The target is an ABM domain-containing protein from Bdelloidea.

Target sequence: MSRSFIRCVVDIYVKPESIEKVRAILLKIVEDSRTEDGCVEYHLFENISDKFQFTFIEIWESEDAFEDHLQSDHIRQASVDVNGDLSKTPDIKRYKYVQVTSRKKNLSKISRFCTLI

Starting minibinder sequence: SEEEEVEELFREAVREVTRAILEEGPDDDEEMLETGYFAMRDKAKELGYPESVKKAAVLRMKQALAEVLAQ

Structure prediction before any mutation:
């Protein structure tokens, strides 16, 4: 089986009256998710053009790790806690990285990286 | 100590990333992090290091990559 990250983008749409409550819950999700096995990155963003829309951008070591995350107790509890506070169902998209191929190696970058040892 | 364990995992990541690049593997930042991550995970499992040590080493690796790629 090939080993590759999965990048997940999750859009959350919040009712205006619930913004402060939900923001706090989403920040707790970030904190808890970062402790999970297989979580490589987990970040929360606000849409500059729509202050009621938040986005998680995540990297997991595998799709199985992401599925375990979705089934975790803290995610299940957060779903209960936000019940009635969202204006629509969260949108979940799963991506794999499309490799950028260089025709010429950057030997300076390689050398700098190797000096970190 | 925990610091020694973190550094050992970080060195393993650097060794494996360096090897992969020299064998004509990809050298963009996403591929370097991925290669280093799995090297650290495998070594941590082999040596019985806890998840907290692995996560600290991954953070160390991310910081190192940011330094190198910013230039």
């Amino acid at each position: 089986m090939s080993r590759s990250f999965i990048r997940c983008v999750v859009d959350i749409y919040v009712k205006p009256e619930s913004i402060e409550k939900v923001r706090a819950i989403l920040l707790k999700i970030v904190e808890d998710s970062r402790t999970e096995d297989g979580c490589v990155e987990y970040h929360l963003f606000e849409n500059i053009s729509d202050k009621f829309q938040f986005t998680f951008i995540e990297i997991w070591e595998s799709e199985d790790a992401f599925e375990d995350h979705l089934q975790s107790d803290h995610i299940r509890q957060a779903s209960v806690d936000v019940n009635g506070d969202l204006s629509k169902t969260p949108d979940i998209k799963r991506y794999k990285y499309v490799q950028v191929t260089s025709r010429k190696k950057n030997l300076s970058k390689i050398s700098r990286f190797c000096t970190l040892i | 100590s925990e610091e020694e364990e973190v550094e050992e995992l970080f060195r393993e990541a650097v060794r494996e990333v360096t090897r992969a690049i020299l064998e004509e593997g990809p050298d963009d930042d996403e591929e370097m992090l991925e290669t280093g991550y799995f090297a650290m995970r495998d070594k941590a499992k082999e040596l019985g290091y806890p998840e907290s040590v692995k996560k600290a080493a991954v953070l160390r690796m991310k910081q190192a990559l940011a330094e190198v790629l910013a230039q």

All structures and changes in binding described here come from computation, not from measurement.

## Mutant 1: D27->K, D42->L

Making D27->K and D42->L in the starting binder, our first template, is predicted to be harmful. Binder D42, in helix 2, forms a salt bridge with target R3 that leucine cannot replace. Loop residue D27 only grazes target K105, and lysine there finds no steady partner. The lost bridge is a plausible cause, though both mutations remove negative charge near basic target residues. Neither is kept.

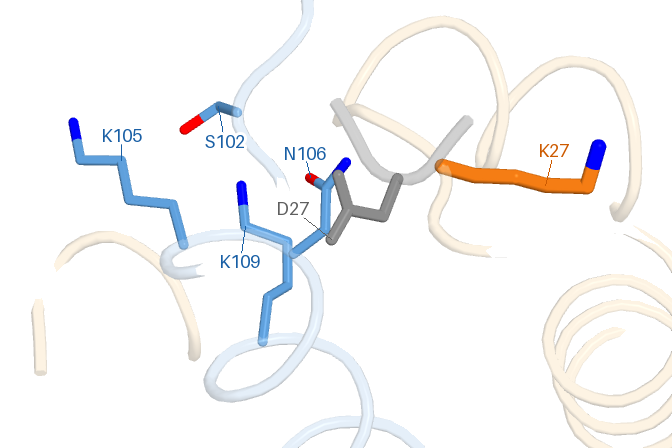
D27->K near target K105 and K109, with the old side chain in gray, the new one in orange and target residues in blue. Throughout, dashed lines are the polar contacts of just the one model drawn; the text counts only contacts that most of the models share.

## Mutant 2: Y37->K, K54->H

With Y37->K and K54->H, the binder is predicted to bind far more weakly. In the template, Y37 of helix 2 rests against target F5, V40 and E61 and hydrogen-bonds to the last, while K54 of helix 3 only brushes the target. The mutant cannot be placed reliably, so its contacts are unknown, but losing the tyrosine seems the likelier problem.

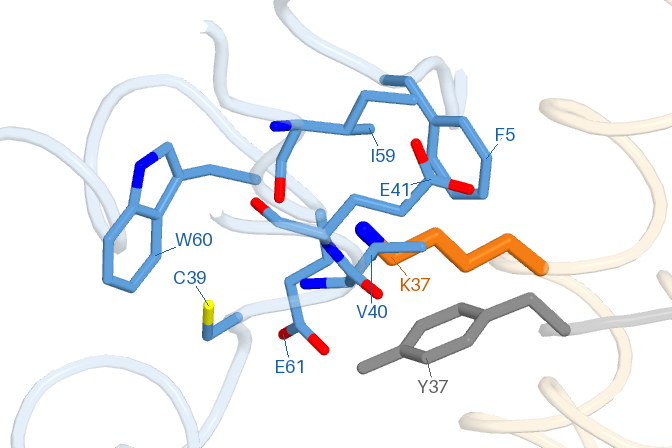
Y37->K, with the mutant laid onto the template's pose, among target F5, V40 and E61.

## Mutant 3: M32->I, E34->Q

The helix 2 mutations M32->I and E34->Q are predicted to be harmless but no improvement, so the template stays. Isoleucine gives up methionine's contact with target F113. Glutamine, similar in shape to glutamate, still lies against target S4 and F5 and hydrogen-bonds to the F5 backbone, suggesting that binder position 34 needs no charge.

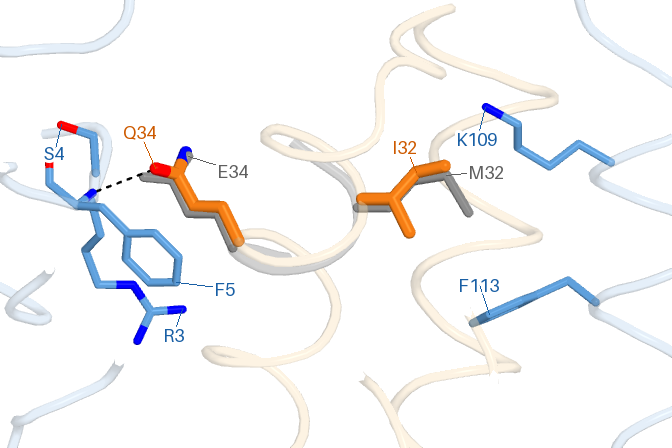
M32->I and E34->Q with target S4, F5, K109 and F113.

## Mutant 4: I21->D, D42->W

Combining I21->D with D42->W is predicted to destabilize the complex greatly. Binder I21, in helix 1, makes a hydrophobic contact with target I110. Aspartate stays beside that residue and gains a salt bridge to target K105, while W42 loses the bridge to target R3. Stripping water from a charge beside a nonpolar side chain is costly, which may outweigh the new pairing.

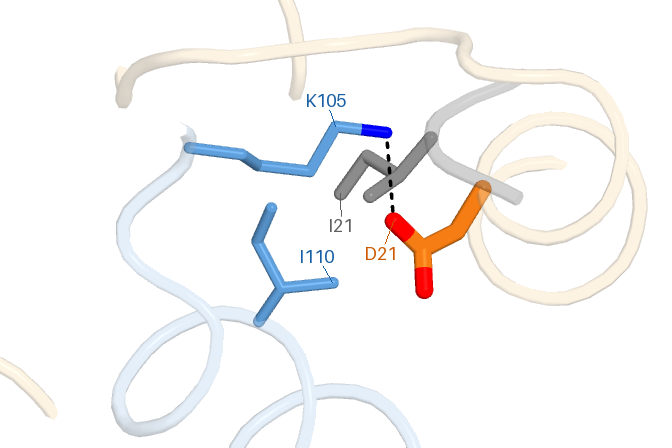
I21->D beside target K105 and I110.

## Mutant 5: L33->F, E34->D

The mutant carrying L33->F and E34->D is predicted to bind much more weakly. Binder F33 keeps leucine's contact with target F5 and also reaches target V40. The shorter D34 gains a salt bridge to target R7 but loses the contact with target S4 and the hydrogen bond to the F5 backbone. That lost bond, or crowding by the new ring, could be responsible.

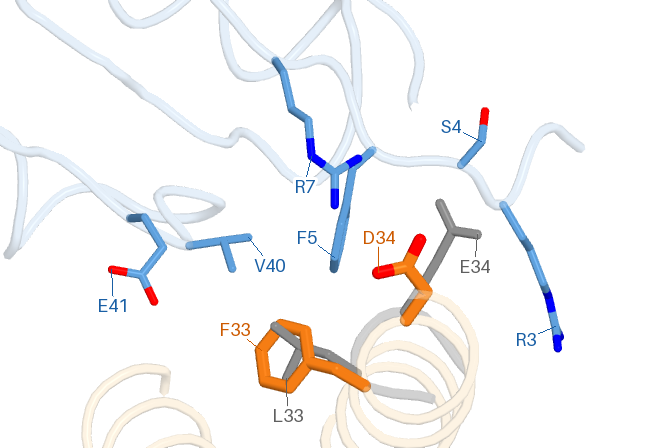
L33->F and E34->D with target S4, F5, R7 and V40.

## Mutant 6: E51->L, K62->F

In helix 3, E51->L with K62->F is predicted to be very harmful. Binder K62 lies against target V40 and E41 and hydrogen-bonds to the V40 backbone. Phenylalanine cannot make this bond, and it meets target I117 in a shifted pose that loses several helix 1 contacts. Binder position 51 also loses touch with target D37. The lysine may help hold the binder in register.

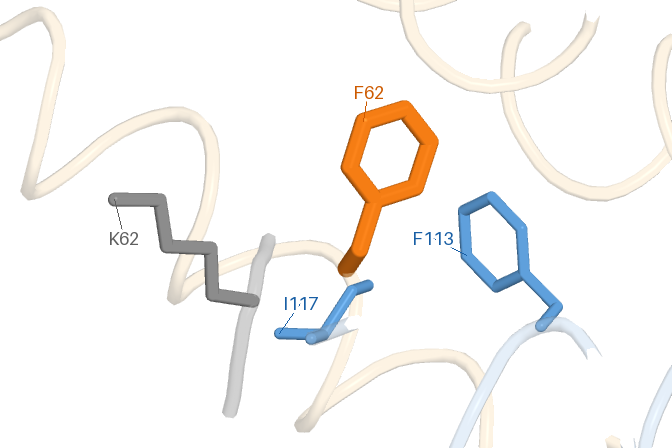
K62->F near target F113 and I117, with the old binder laid onto the new pose.

## Mutant 7: I21->K, D42->N

Far weaker binding is predicted for I21->K with D42->N. No dependable pose emerges, leaving only the old contacts as a guide. Lysine brings a charge to the spot facing nonpolar target I110, and neutral asparagine cannot form a salt bridge with target R3. Either could contribute.

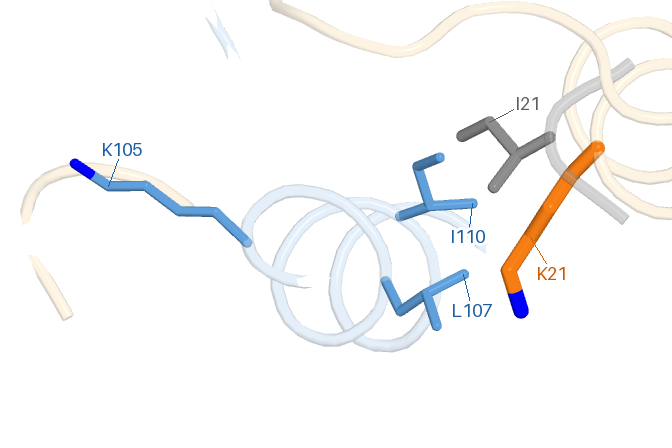
I21->K with target K105, L107 and I110.

## Mutant 8: P26->L, E34->Q

Pairing P26->L with E34->Q is predicted to leave binding about the same, and the template is retained. Binder P26 sits in a loop and hardly reaches target Q99, so leucine has little to lose. Q34 again preserves the contacts with target S4 and F5, including the backbone hydrogen bond, supporting the idea that reach matters more than charge here.

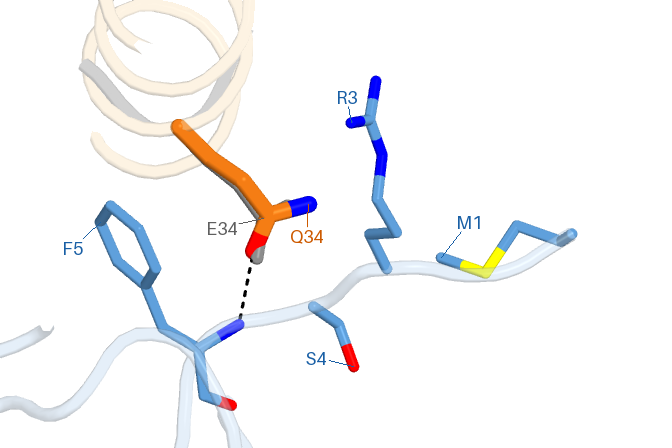
E34->Q beside target R3, S4 and F5.

## Mutant 9: F10->L, E51->N

Together, F10->L and E51->N are predicted to destabilize the complex. Binder F10, in helix 1, leans on target L116, whereas the smaller leucine makes no lasting contact. Nearby binder residues R11 and V14 also lose their hold on target I117. N51 only skims target D37 and its neighbors. Looser packing along helix 1 is a reasonable explanation, although the two effects cannot be separated.

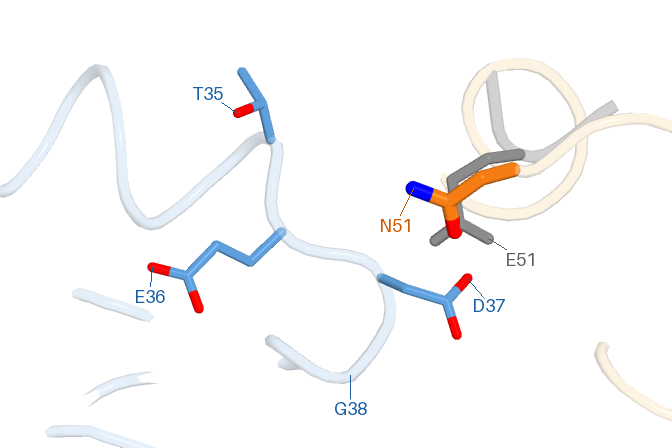
E51->N near target T35, E36, D37 and G38.

## Mutant 10: E30->K, V68->D

Introducing E30->K and V68->D is predicted to be harmful. The charge reversal in helix 2 removes a salt bridge with target R7, though contact with target Y97 survives. In helix 3, D68 pairs with target R112 but gives up valine's contact with target F113 and a backbone hydrogen bond to R112. The new bridge apparently does not repay these losses.

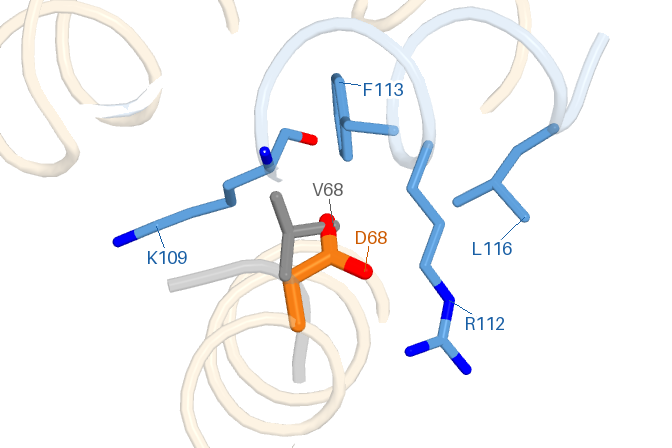
V68->D among target K109, R112, F113 and L116.

## Mutant 11: I21->R, Q71->H

A binder with I21->R and Q71->H is predicted to bind far more weakly. Binder R21 still touches target I110, and the terminal H71 still hydrogen-bonds to target R112, although it no longer packs there. These modest changes do not explain so large a drop. Still, every charged replacement of binder I21 so far accompanies a large predicted loss, hinting that the site prefers a nonpolar residue.

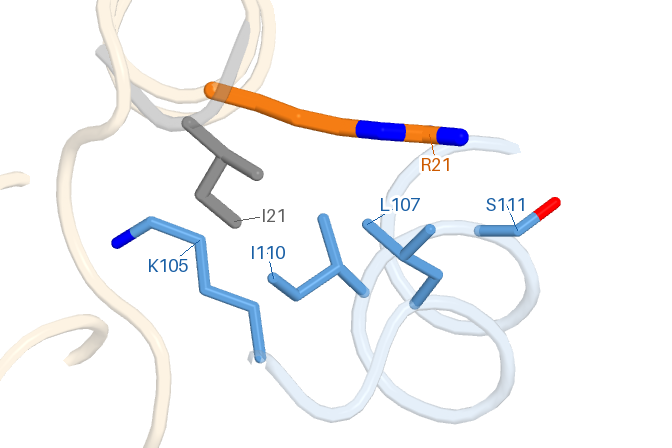
I21->R near target K105, L107, I110 and S111.

## Mutant 12: I21->D, K55->M

The combination of I21->D and K55->M is predicted to be strongly destabilizing. Binder K55, in helix 3, hydrogen-bonds to the backbone of target R34, E36 and C39. Methionine lacks the ammonium group that makes these bonds and merely rests against target R34. Binder D21 again pairs with target K105. Since mutant 4 shares I21->D and also fares very poorly, the loss cannot be pinned on K55->M.

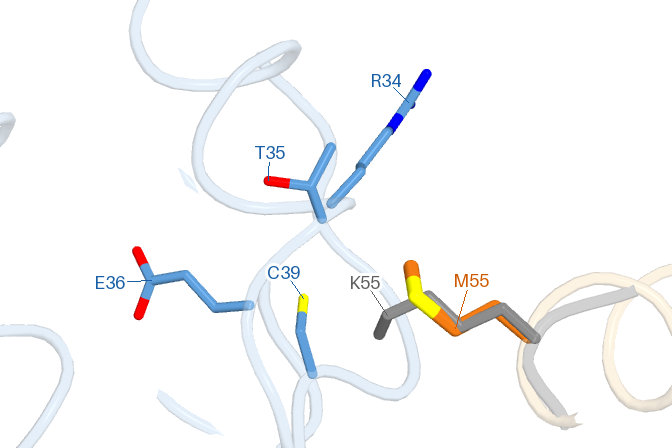
K55->M with target R34, T35, E36 and C39.

## Mutant 13: R41->K, L59->E

With R41->K and L59->E, the binder is predicted to bind more tightly, and it becomes the template. Binder R41, in helix 2, forms a salt bridge with target E61 but sits close to the positive target R3. Lysine keeps the bridge and packs against the glutamate without that close approach. E59, in helix 3, only grazes target V40. Relief of repulsion is a likely explanation, though a contribution from E59 cannot be excluded.

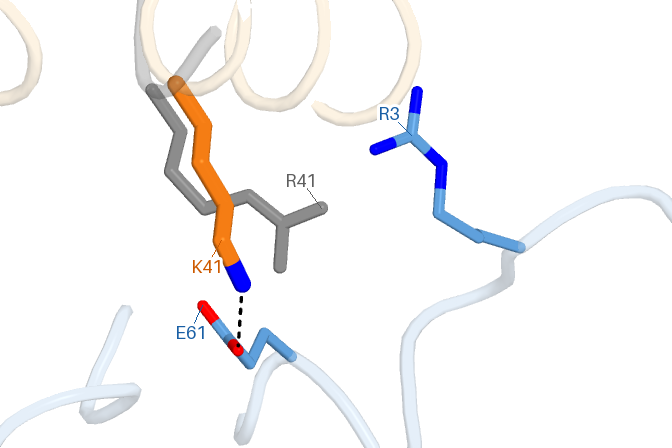
R41->K with target R3 and E61.

## Mutant 14: P26->L, V68->F

On the new template, P26->L and V68->F are predicted to be harmless, with no gain to carry forward. Binder position 26 has no steady contact before or after. F68 keeps valine's packing against target K109, R112 and F113 and extends to target L116, but the backbone hydrogen bond to R112 disappears, as does binder M61's contact with target F113. Gains and losses may simply cancel.

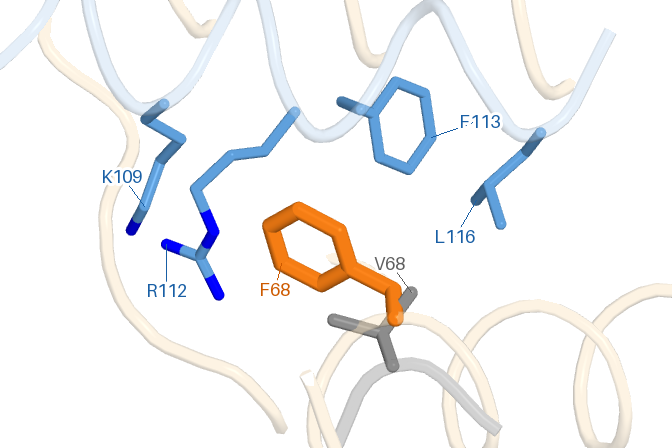
V68->F among target K109, R112, F113 and L116.

## Mutant 15: Y37->L, M61->G

Making Y37->L and M61->G is predicted to be very harmful. The mutant has no reliable pose. Leucine lacks both the ring that lies against target F5 and V40 and the hydroxyl that bonds to target E61. Glycine removes a side chain touching target F113 and may also loosen helix 3. As in mutant 2, binder Y37 looks important, but it is not changed alone.

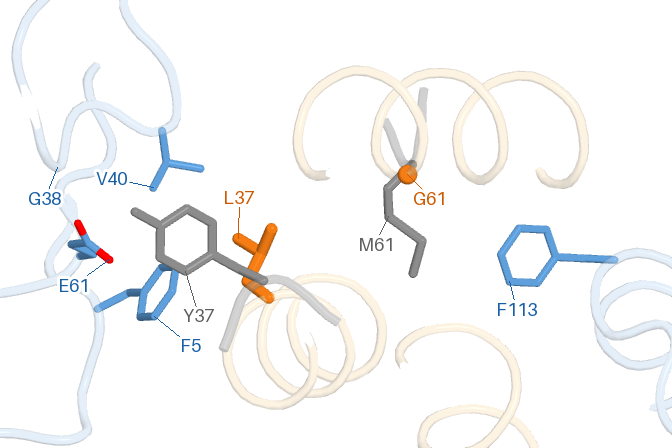
Y37->L and M61->G with target F5, V40, E61 and F113.

## Mutant 16: R11->V, E30->I

The pair R11->V and E30->I is predicted to destabilize the complex severely. Valine loses binder R11's contact with target I117, and I30 still touches target Y97 but cannot pair with target R7. The pose shifts, rearranging the contacts of helix 1. Both mutants that replace binder E30 lose ground, which suggests that its salt bridge matters.

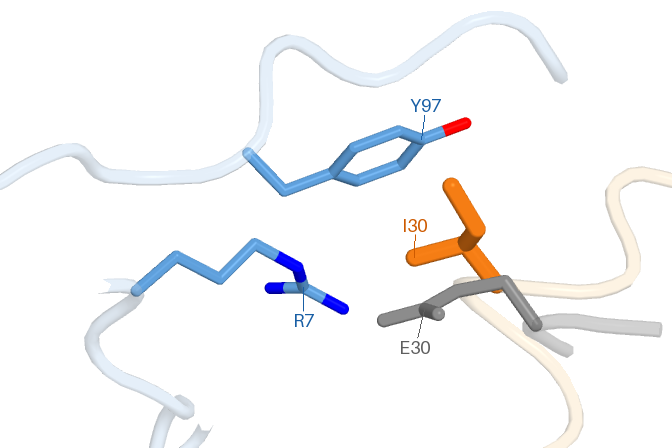
E30->I near target R7 and Y97, with the old binder laid onto the new pose.

## Mutant 17: D27->S, E51->L

Adding D27->S and E51->L is predicted to be helpful, and both join the template. Binder E51 holds a negative charge close to target D37, whereas leucine keeps the contact without the repulsion. Binder K54 now pairs with target D37 instead of target E61. In the loop, position 27 loses a backbone hydrogen bond to target K109, while target R103 gains a hydrogen bond to the binder's P26 backbone and a salt bridge to binder E31. Either mutation could supply the benefit. Since E51->L is tolerated here, K62->F looks the likelier culprit in mutant 6.

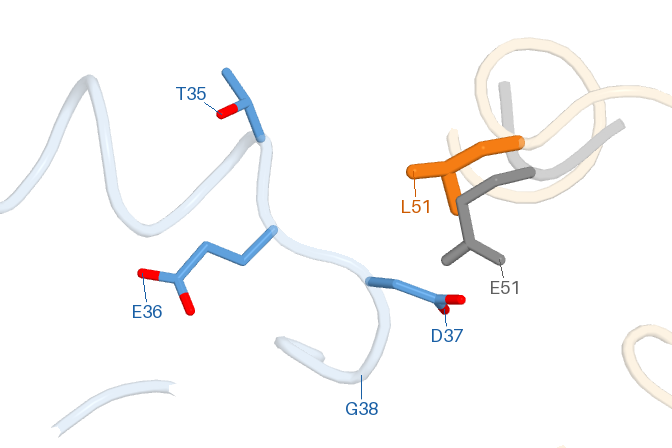
E51->L near target T35, E36, D37 and G38.

## The final design and what the target favors

Mutant 17 is the best design overall. It carries D27->S, R41->K, E51->L and L59->E, has a confidently modelled interface, and is predicted to bind far more tightly than the starting binder.

Final sequence: SEEEEVEELFREAVREVTRAILEEGPSDDEEMLETGYFAMKDKAKELGYPLSVKKAAVERMKQALAEVLAQ

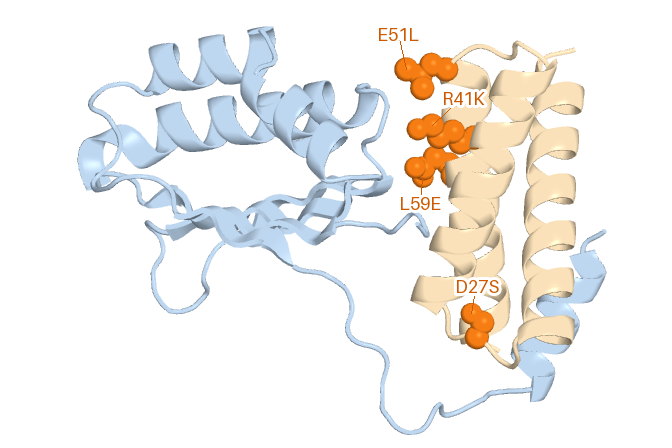
The final complex, with the target in pale blue, the binder in pale orange and the side chains that differ from the start as orange spheres.

The predictions favor a binder that covers two hydrophobic patches, though paired mutations make each residue's role an inference. Target I110, F113, C114, L116 and I117 call for nonpolar partners, supplied by binder F10, V14, V17, I21, M61, L65 and V68, with phenylalanine also tolerated at 68. Around target F5 and V40, the binder offers L33, F38 and especially Y37, which combines an aromatic ring with a hydrogen bond to target E61.

The favored polar contacts need the right reach. Binder K55 and K62 bond to the target backbone, as does glutamate or glutamine at 34. Acidic residues at binder positions 30 and 42 suit target R7 and R3. Lysine at 41 and leucine at 51 keep their contacts while avoiding close approaches between like charges.

The predictions argue against charging binder position 21, replacing Y37, shrinking F10, or removing the backbone-binding lysines and the acids at 30 and 42. A new salt bridge is no guarantee of tighter predicted binding when it costs existing packing or hydrogen bonds.